# Editing a minibinder against a transglycosylase SLT domain protein

The target is a transglycosylase SLT domain-containing protein from flowering plants (Mesangiospermae), and the sequence here may be a single domain of it. The binding site takes in a stretch of β-strand together with neighbouring loops and helices.

Target sequence: MAEMWNHEDVAREWTKTGEKRGKVRFSLDDKKRPYLSRVELKAVADIVLTKHFNTKPIKASVLGALAEVISLRFLNGVGPRTGIMGIDYSTASWLYKEMGFKAYTIHSADDLSMPFVSMYFGAAYLVWLVEYEGRSRTPEFVVQAYILGPKNVNLEDSGPQWLKFEEALGKYEDTKKLKDQGSCTIM

Starting binder, 63 residues: MSREPSGYVELDELEFIAFFAGDPEAFAEAFAAETGVELDPEEAEEAFRRLFRRLLRRLRRLQ

Co-folded model of the target and the binder:
């Protein structure tokens, strides 16, 4: 909680909505599904990246955009996907056991509903995908691989996933910054 | 998504840590700060997991 309140944009949003230190509330949709605001989600990404990925600087906006596309920011995910970053238990377990991503122990699929746990393993998966099979991969590959699995990537037919991701990315990045860069980067 | 919430769930600090962070060590620190009681790592894990399961049940009853 203190880490979230120390995030400048979160403190502004929570003060504006009348939240007080020591208690917060999170939103439910019309079906009573809990979700995070974009500000809250970006703060979770910023905190996880600062704590656990400082030598592999992933952009928090990329994680936010992936969550937007995959889970619509619902804590439990949508459809067959679990958690805000859409990392299932088998993938998280493999990242933990085989790839050395051990910041969180997971006991069941329910643990992936925790936003920091889902965010951690989502970031871990991106780190793995960026150099998939020992090759530096393009953003288009990495986004499609994240959504579909790296063995299901077809860059000739990547338009739908990329367009949704790019639209979502615009919600997390300054429009002026996007224009000045001229292209998307993962790191 | 530009959506308006239809409701809210209120969380105190211990509930927030149990539901969001997945961090028994942070839970133990917050618990000690609020109560003066120091939990060892096994006690912290158990208390954290019990609270997390209670919150999940609460949310499922809403749906």
């Amino acid at each position: 909680m203190a880490e979230m309140w120390n995030h400048e944009d979160v403190a502004r949003e929570w003060t504006k909505t009348g939240e007080k230190r020591g208690k917060v509330r999170f939103s439910l949709d019309d079906k009573k599904r809990p979700y995070l605001s974009r500000v809250e989600l970006k703060a979770v990404a910023d905190i996880v990246l600062t704590k656990h990925f400082n030598t592999k600087p992933i952009k928090a906006s990329v994680l936010g955009a992936l969550a937007e596309v995959i889970s619509l920011r619902f804590l439990n995910g949508v459809g067959p996907r679990t958690g805000i970053m859409g990392i299932d238990y088998s993938t998280a377990s493999w990242l933990y056991k085989e790839m050395g991503f051990k910041a969180y122990t997971i006991h069941s699929a329910d643990d992936l509903s925790m936003p920091f746990v889902s965010m951690y393993f989502g970031a871990a998966y991106l780190v793995w995908l960026v150099e998939y099979e020992g090759r530096s991969r393009t953003p288009e590959f990495v986004v499609q691989a994240y959504i579909l699995g790296p063995k299901n990537v077809n860059l000739e037919d990547s338009g739908p996933q990329w367009l949704k991701f790019e639209e979502a990315l615009g919600k997390y990045e300054d429009t002026k910054k996007l224009k000045d860069q001229g292209s998307c980067t993962i790191m | 998504m530009s959506r308006e919430p239809s409701g809210y769930v209120e969380l105190d600090e211990l509930e927030f840590i149990a539901f969001f962070a997945g961090d028994p060590e942070a839970f133990a620190e917050a618990f000690a700060a609020e109560t003066g009681v120091e939990l060892d790592p096994e006690e912290a894990e158990e208390a954290f997991r019990r609270l997390f399961r209670r919150l999940l049940r609460r949310l499922r009853r809403l749906q």

All structures and binding effects in this document come from prediction, not measurement. Each round makes one edit to the running best, which at first is the starting binder.

## The paired strands

Round 1. How is binding affected by changing the binder's Val9 to Pro?

Prediction: Very negatively. Val9 sits in the binder's strand, where it hydrogen-bonds backbone to backbone with target Phe26 and rests against Phe26 and Leu28. With proline, no reliable bound arrangement emerges. Proline has no amide hydrogen to donate and restricts the backbone, so it probably disrupts the pairing of the two strands.

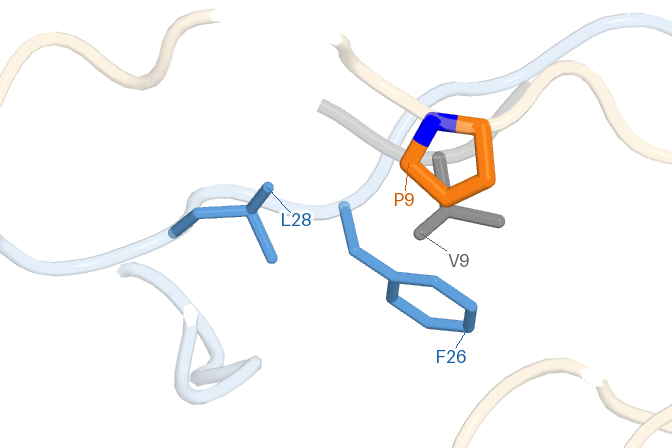
Val9 to Pro near target Phe26 and Leu28, with the old side chain in gray, the new one in orange and target residues in blue. Each close-up shows one of several predicted models, with close polar atoms joined by dashes; the description keeps to bonds found in a majority of the models.

Round 2. Does the binder's Gly7 to Leu variant lose affinity for the target?

Prediction: Yes, a great deal. Leucine keeps glycine's backbone bond to target Leu28 and adds side-chain contact with Leu28 and Lys32, while binder Glu10 reaches target Arg25. However, binder Ser6 loses its own backbone bond to Leu28, and binder Met1 no longer lies against target Leu72 and Arg73. Making room for leucine seems to dislodge the start of the chain.

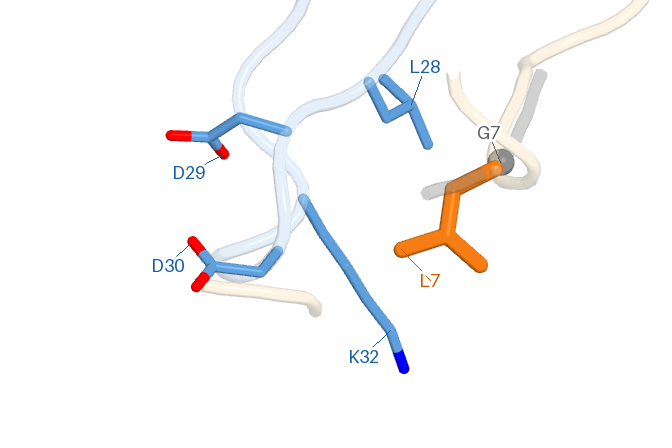
Gly7 to Leu, with target Leu28, Asp29, Asp30 and Lys32.

## The helical face

Round 3. With the binder's Ala21 changed to Glu, is the target bound more tightly or more loosely?

Prediction: More tightly, and this variant becomes the running best. Ala21, in the first helix, touches target Phe116. Glutamate keeps that contact and reaches far enough to hydrogen-bond with the backbone of target Met1. Binder Glu10 also gains contact with target Arg25, and binder Phe16 with target Trp14. These additions apparently outweigh the nearby like charge of target Glu3.

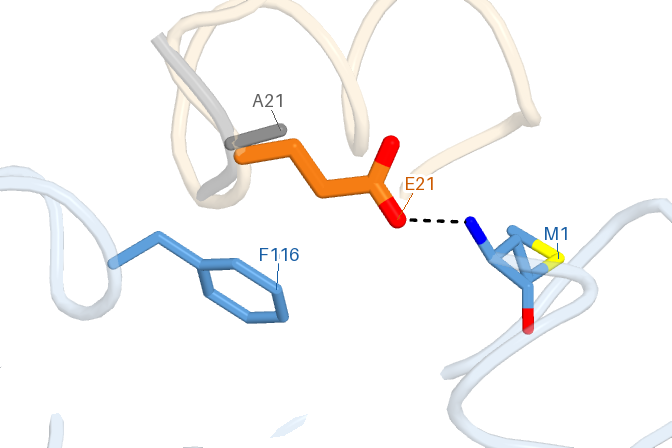
Ala21 to Glu, with target Met1 and Phe116.

Round 4. What does changing the binder's Phe48 to Ile do to binding?

Prediction: It weakens it. Phe48, in the third helix, lies against target Met114, which isoleucine only grazes. Both side chains are hydrophobic, but the shorter, branched one probably cannot cover the methionine as a broad aromatic ring does.

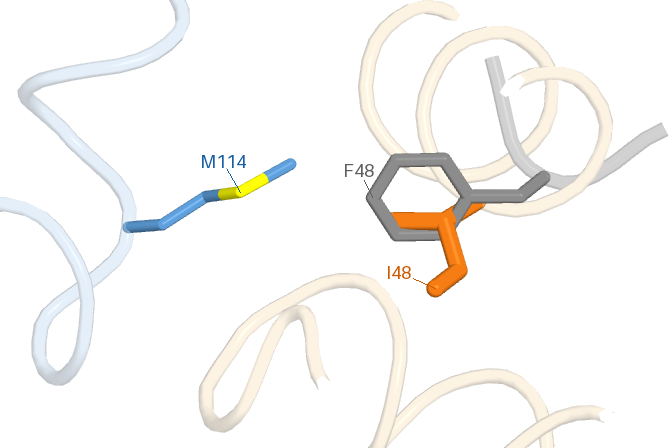
Phe48 to Ile, with target Met114.

Round 5. Is affinity lost when the binder's Ala18 changes to Phe?

Prediction: Yes, and the loss is large. Ala18, in the first helix, hardly reaches target Met114, and phenylalanine does no better. Binder Glu10 loses contact with target Arg25, which seems too little to explain the result. The ring may crowd the binder's own fold.

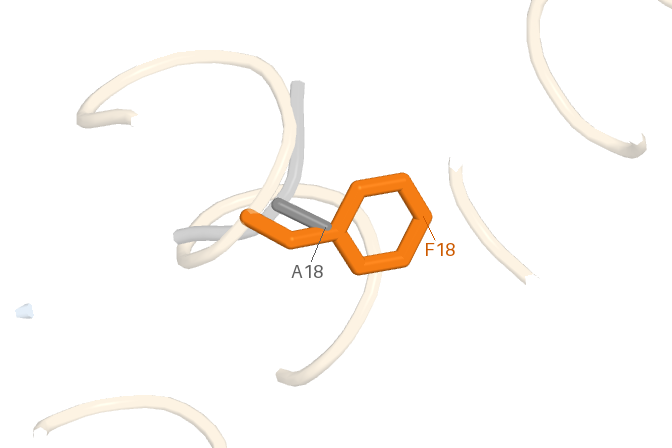
Ala18 to Phe, with no target residue near enough to be drawn.

Round 6. Does the binder's Phe20 to His variant hold the target more tightly or more loosely than the running best?

Prediction: Neither; it binds about as well, so Phe20 stays. This first-helix residue nestles against target Phe26, Leu36 and Pro115 and forms a backbone bond with Phe116. Histidine keeps that bond and touches Phe26, Pro115 and Phe116, though it gives up Leu36 and binder Val9 slips off Phe26. Its flat ring appears to be a fair substitute despite being more polar.

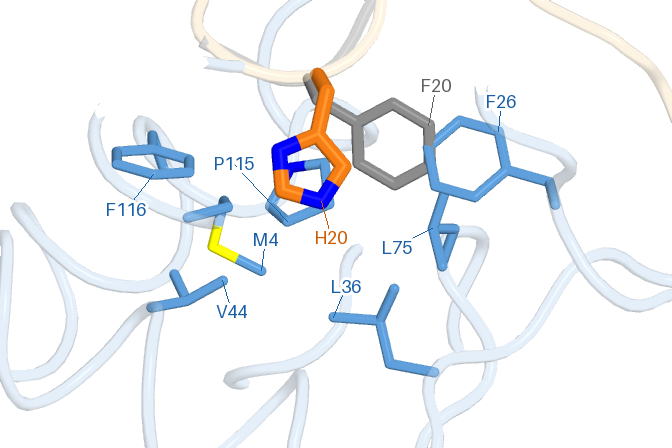
Phe20 to His, with target residues including Phe26, Leu36, Pro115 and Phe116.

Round 7. How does binding respond to changing the binder's Phe20 to Glu?

Prediction: It weakens sharply. Glutamate leaves target Phe26, Leu36 and Pro115 and loses the backbone bond to Phe116. It lies instead by target Ala2, Glu3 and Phe116, hydrogen-bonding to the backbone of Glu3 and Met4 and, through its own backbone, to Tyr104.

The binder shifts as well: its Glu21 gains a salt bridge with target Lys51, but its Glu13 loses a backbone bond to target Gly22. The likely cause is that a charged carboxylate is costly to bury in a hydrophobic pocket.

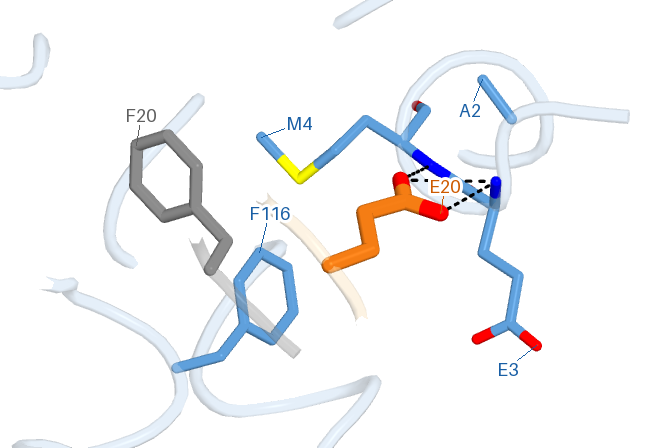
Phe20 to Glu, with the old binder laid onto the new pose and target Ala2, Glu3, Met4 and Phe116 drawn.

Round 8. Does changing the binder's Glu15 to Asp cost affinity?

Prediction: No, affinity rises, and Asp15 joins Glu21 in the running best. The edit shortens a first-helix side chain while keeping its charge. Neither residue makes lasting contact with the target, so direct contacts do not explain the gain. A subtle change in how the helix sits is one possibility.

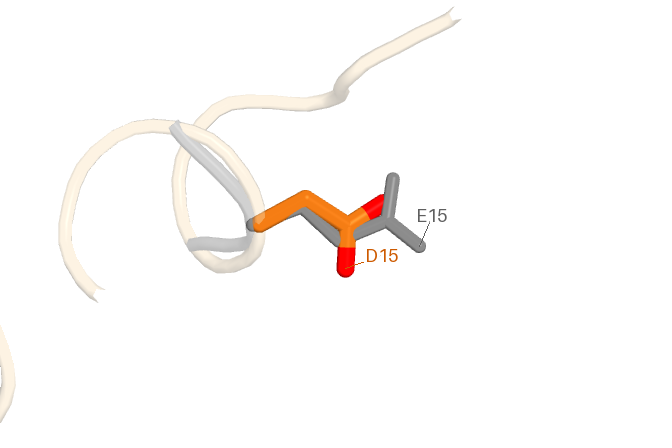
Glu15 to Asp, with no target residue within drawing range.

Round 9. Is the target held more tightly or more loosely after changing the binder's Phe20 to Met?

Prediction: Far more loosely. In the current running best, Phe20 touches target Met4, Phe26, Leu36, Val44, Pro115 and Phe116. Methionine keeps the backbone bond to Phe116 but packs only against Phe26, Leu36 and Pro115. Binder Tyr8 gains target Ser27, while binder Phe16 and Glu21 lose their contacts with target Met1, and binder Glu10 leaves target Arg25.

Since histidine is tolerated here and methionine and glutamate are not, the pocket seems to want a flat, rigid ring more than hydrophobicity alone.

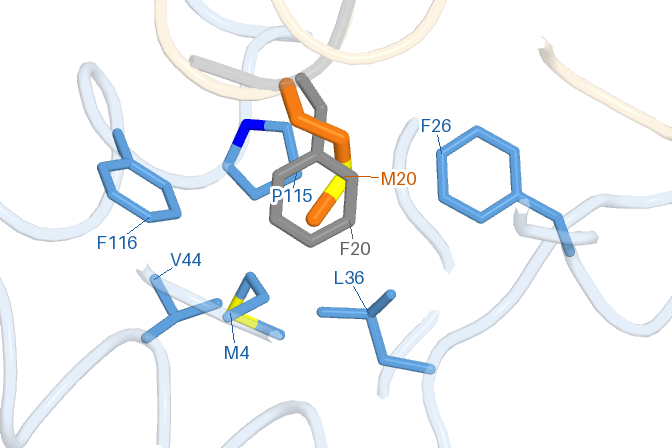
Phe20 to Met, with target Met4, Phe26, Leu36, Val44, Pro115 and Phe116.

## The strand and the two ends of the binder

Round 10. With Glu21 and Asp15 now in place, how is binding affected by changing the binder's Val9 to Pro?

Prediction: Severely for the worse. Valine still bonds to the backbone of target Phe26 and touches Leu28, and proline again leaves no trustworthy pose. The gains in the helix apparently cannot make up for an interrupted strand pairing.

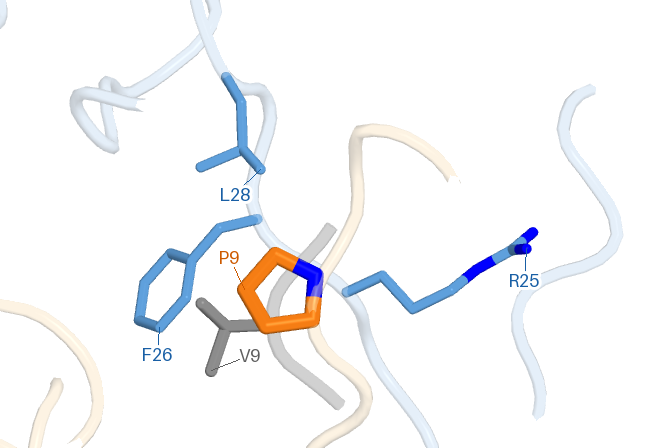
Val9 to Pro, with target Arg25, Phe26 and Leu28.

Round 11. Does the binder's Glu4 to Asp variant lose affinity?

Prediction: No, affinity is roughly preserved, and the running best keeps Glu4. In the binder's opening loop, either acid only brushes target Tyr35, so side-chain length probably matters little. A hydrogen bond appears between binder Glu45 and target His107 without evident benefit.

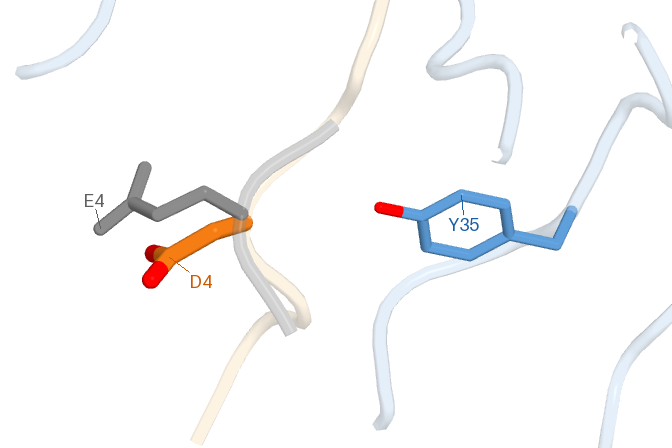
Glu4 to Asp, with target Tyr35.

Round 12. Does changing the binder's Gln63 to Asp make its hold tighter or looser?

Prediction: Looser. Gln63, the binder's terminal residue, lies against target Lys32 and hydrogen-bonds to its backbone. Aspartate merely skims target Lys31, Lys32, Arg33 and Asn76, and binder Ser6 loses contact with target Asp29. An acid might seem suited to this basic loop, but no salt bridge forms. Glutamine's reach and its ability to donate a hydrogen bond probably matter more.

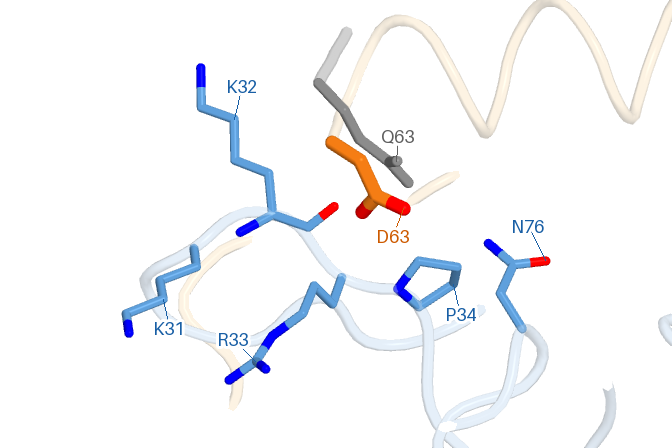
Gln63 to Asp, with target Lys31, Lys32, Arg33, Pro34 and Asn76.

Round 13. What happens to binding on changing the binder's Leu59 to Arg?

Prediction: It suffers greatly. Leu59, in the third helix, only lightly touches target Leu28 and Pro34. Arginine presses against Pro34 and hydrogen-bonds to target Asn76, but binder Gln63 loses its bond to target Lys32, and binder Phe16 loses target Trp14. A long, positive side chain may fit poorly between hydrophobic residues and a basic loop, even when it finds a partner.

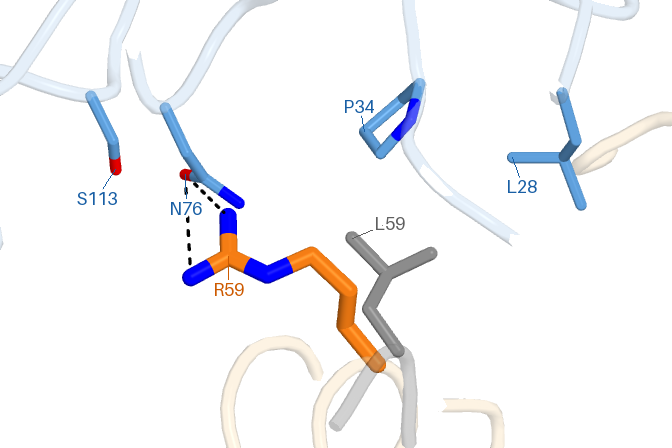
Leu59 to Arg, with target Leu28, Pro34, Asn76 and Ser113.

## Around the first helix

Round 14. Does the binder's Glu21 to Arg variant give up affinity?

Prediction: Yes, affinity falls. Arginine keeps contact with target Phe116 and turns the like-charge encounter with target Glu3 into a salt bridge. Yet it loses the hydrogen bond to the backbone of target Met1 and brings positive charge close to target Lys51. Binder Glu13 picks up a bond to that Met1 backbone, while binder Phe16 loses target Trp14. With charges of both signs nearby, reversal seems to trade one repulsion for another while sacrificing glutamate's own hydrogen bond.

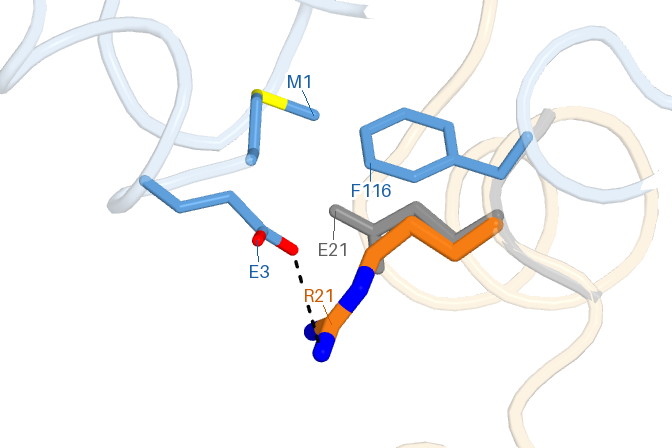
Glu21 to Arg, with target Met1, Glu3 and Phe116.

Round 15. Does the binder's Phe19 to Trp variant bind more tightly or more loosely than the running best?

Prediction: Neither; the two are about level, and Phe19 stays. Phenylalanine rests on target Leu75. Tryptophan also reaches target Phe26 and Pro34, and binder Glu45 forms a hydrogen bond with target His107. There appears to be room for a larger ring, but the extra contact brings no clear gain.

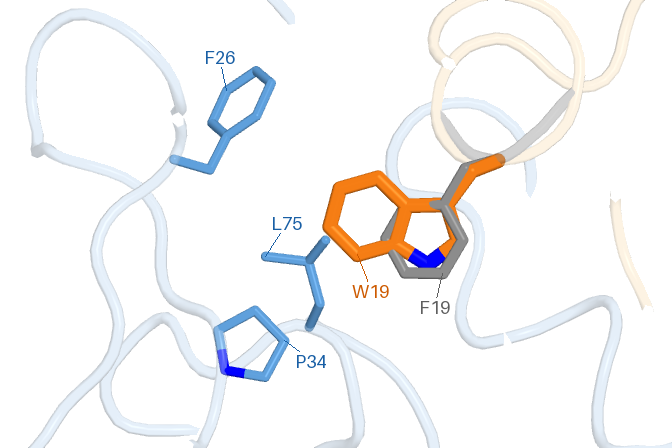
Phe19 to Trp, with target Phe26, Pro34 and Leu75.

## What this target wants

The best design overall carries Ala21 to Glu and Glu15 to Asp. It is predicted to bind far better than the starting binder, with a confidently modelled interface.

Final sequence: MSREPSGYVELDELDFIAFFEGDPEAFAEAFAAETGVELDPEEAEEAFRRLFRRLLRRLRRLQ

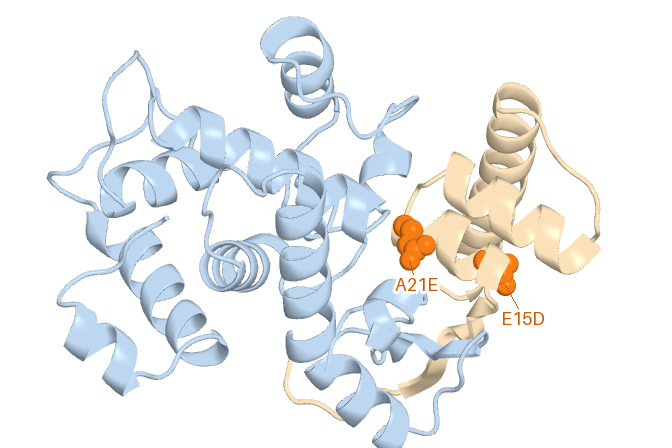
The whole final complex, with the target in pale blue, the binder in pale orange and side chains that differ from the start as orange spheres.

The predictions favor an unbroken binder strand, with Ser6, Gly7, Val9 and Leu11 bonding to the backbone of target Leu28, Phe26 and Val24. They favor glycine over leucine at position 7 and strongly disfavor proline at position 9.

On the binder's helices, they favor a flat ring at position 20, phenylalanine or histidine, for the pocket around target Phe26 and Pro115, and phenylalanine at 48 against target Met114. Glutamate is preferred at 21, where it reaches the backbone of target Met1, and aspartate at 15, for reasons that remain unclear. At the binder's end, glutamine at 63 suits the backbone of target Lys32. Position 19 accepts phenylalanine or tryptophan, and position 4 accepts either acid.

Binder Phe16 against target Met4 and Trp14, and the salt bridges from binder Glu10, Arg49 and Arg60 to target Lys23, Asp111 and Asp110, also contribute to the modelled interface, though no round edits them.

The predictions advise against a large ring at binder position 18, glutamate or methionine at 20, arginine at 21 or 59, isoleucine at 48 and aspartate at 63. They also favor judging an edit by the whole interface, since a new local contact often comes with losses elsewhere.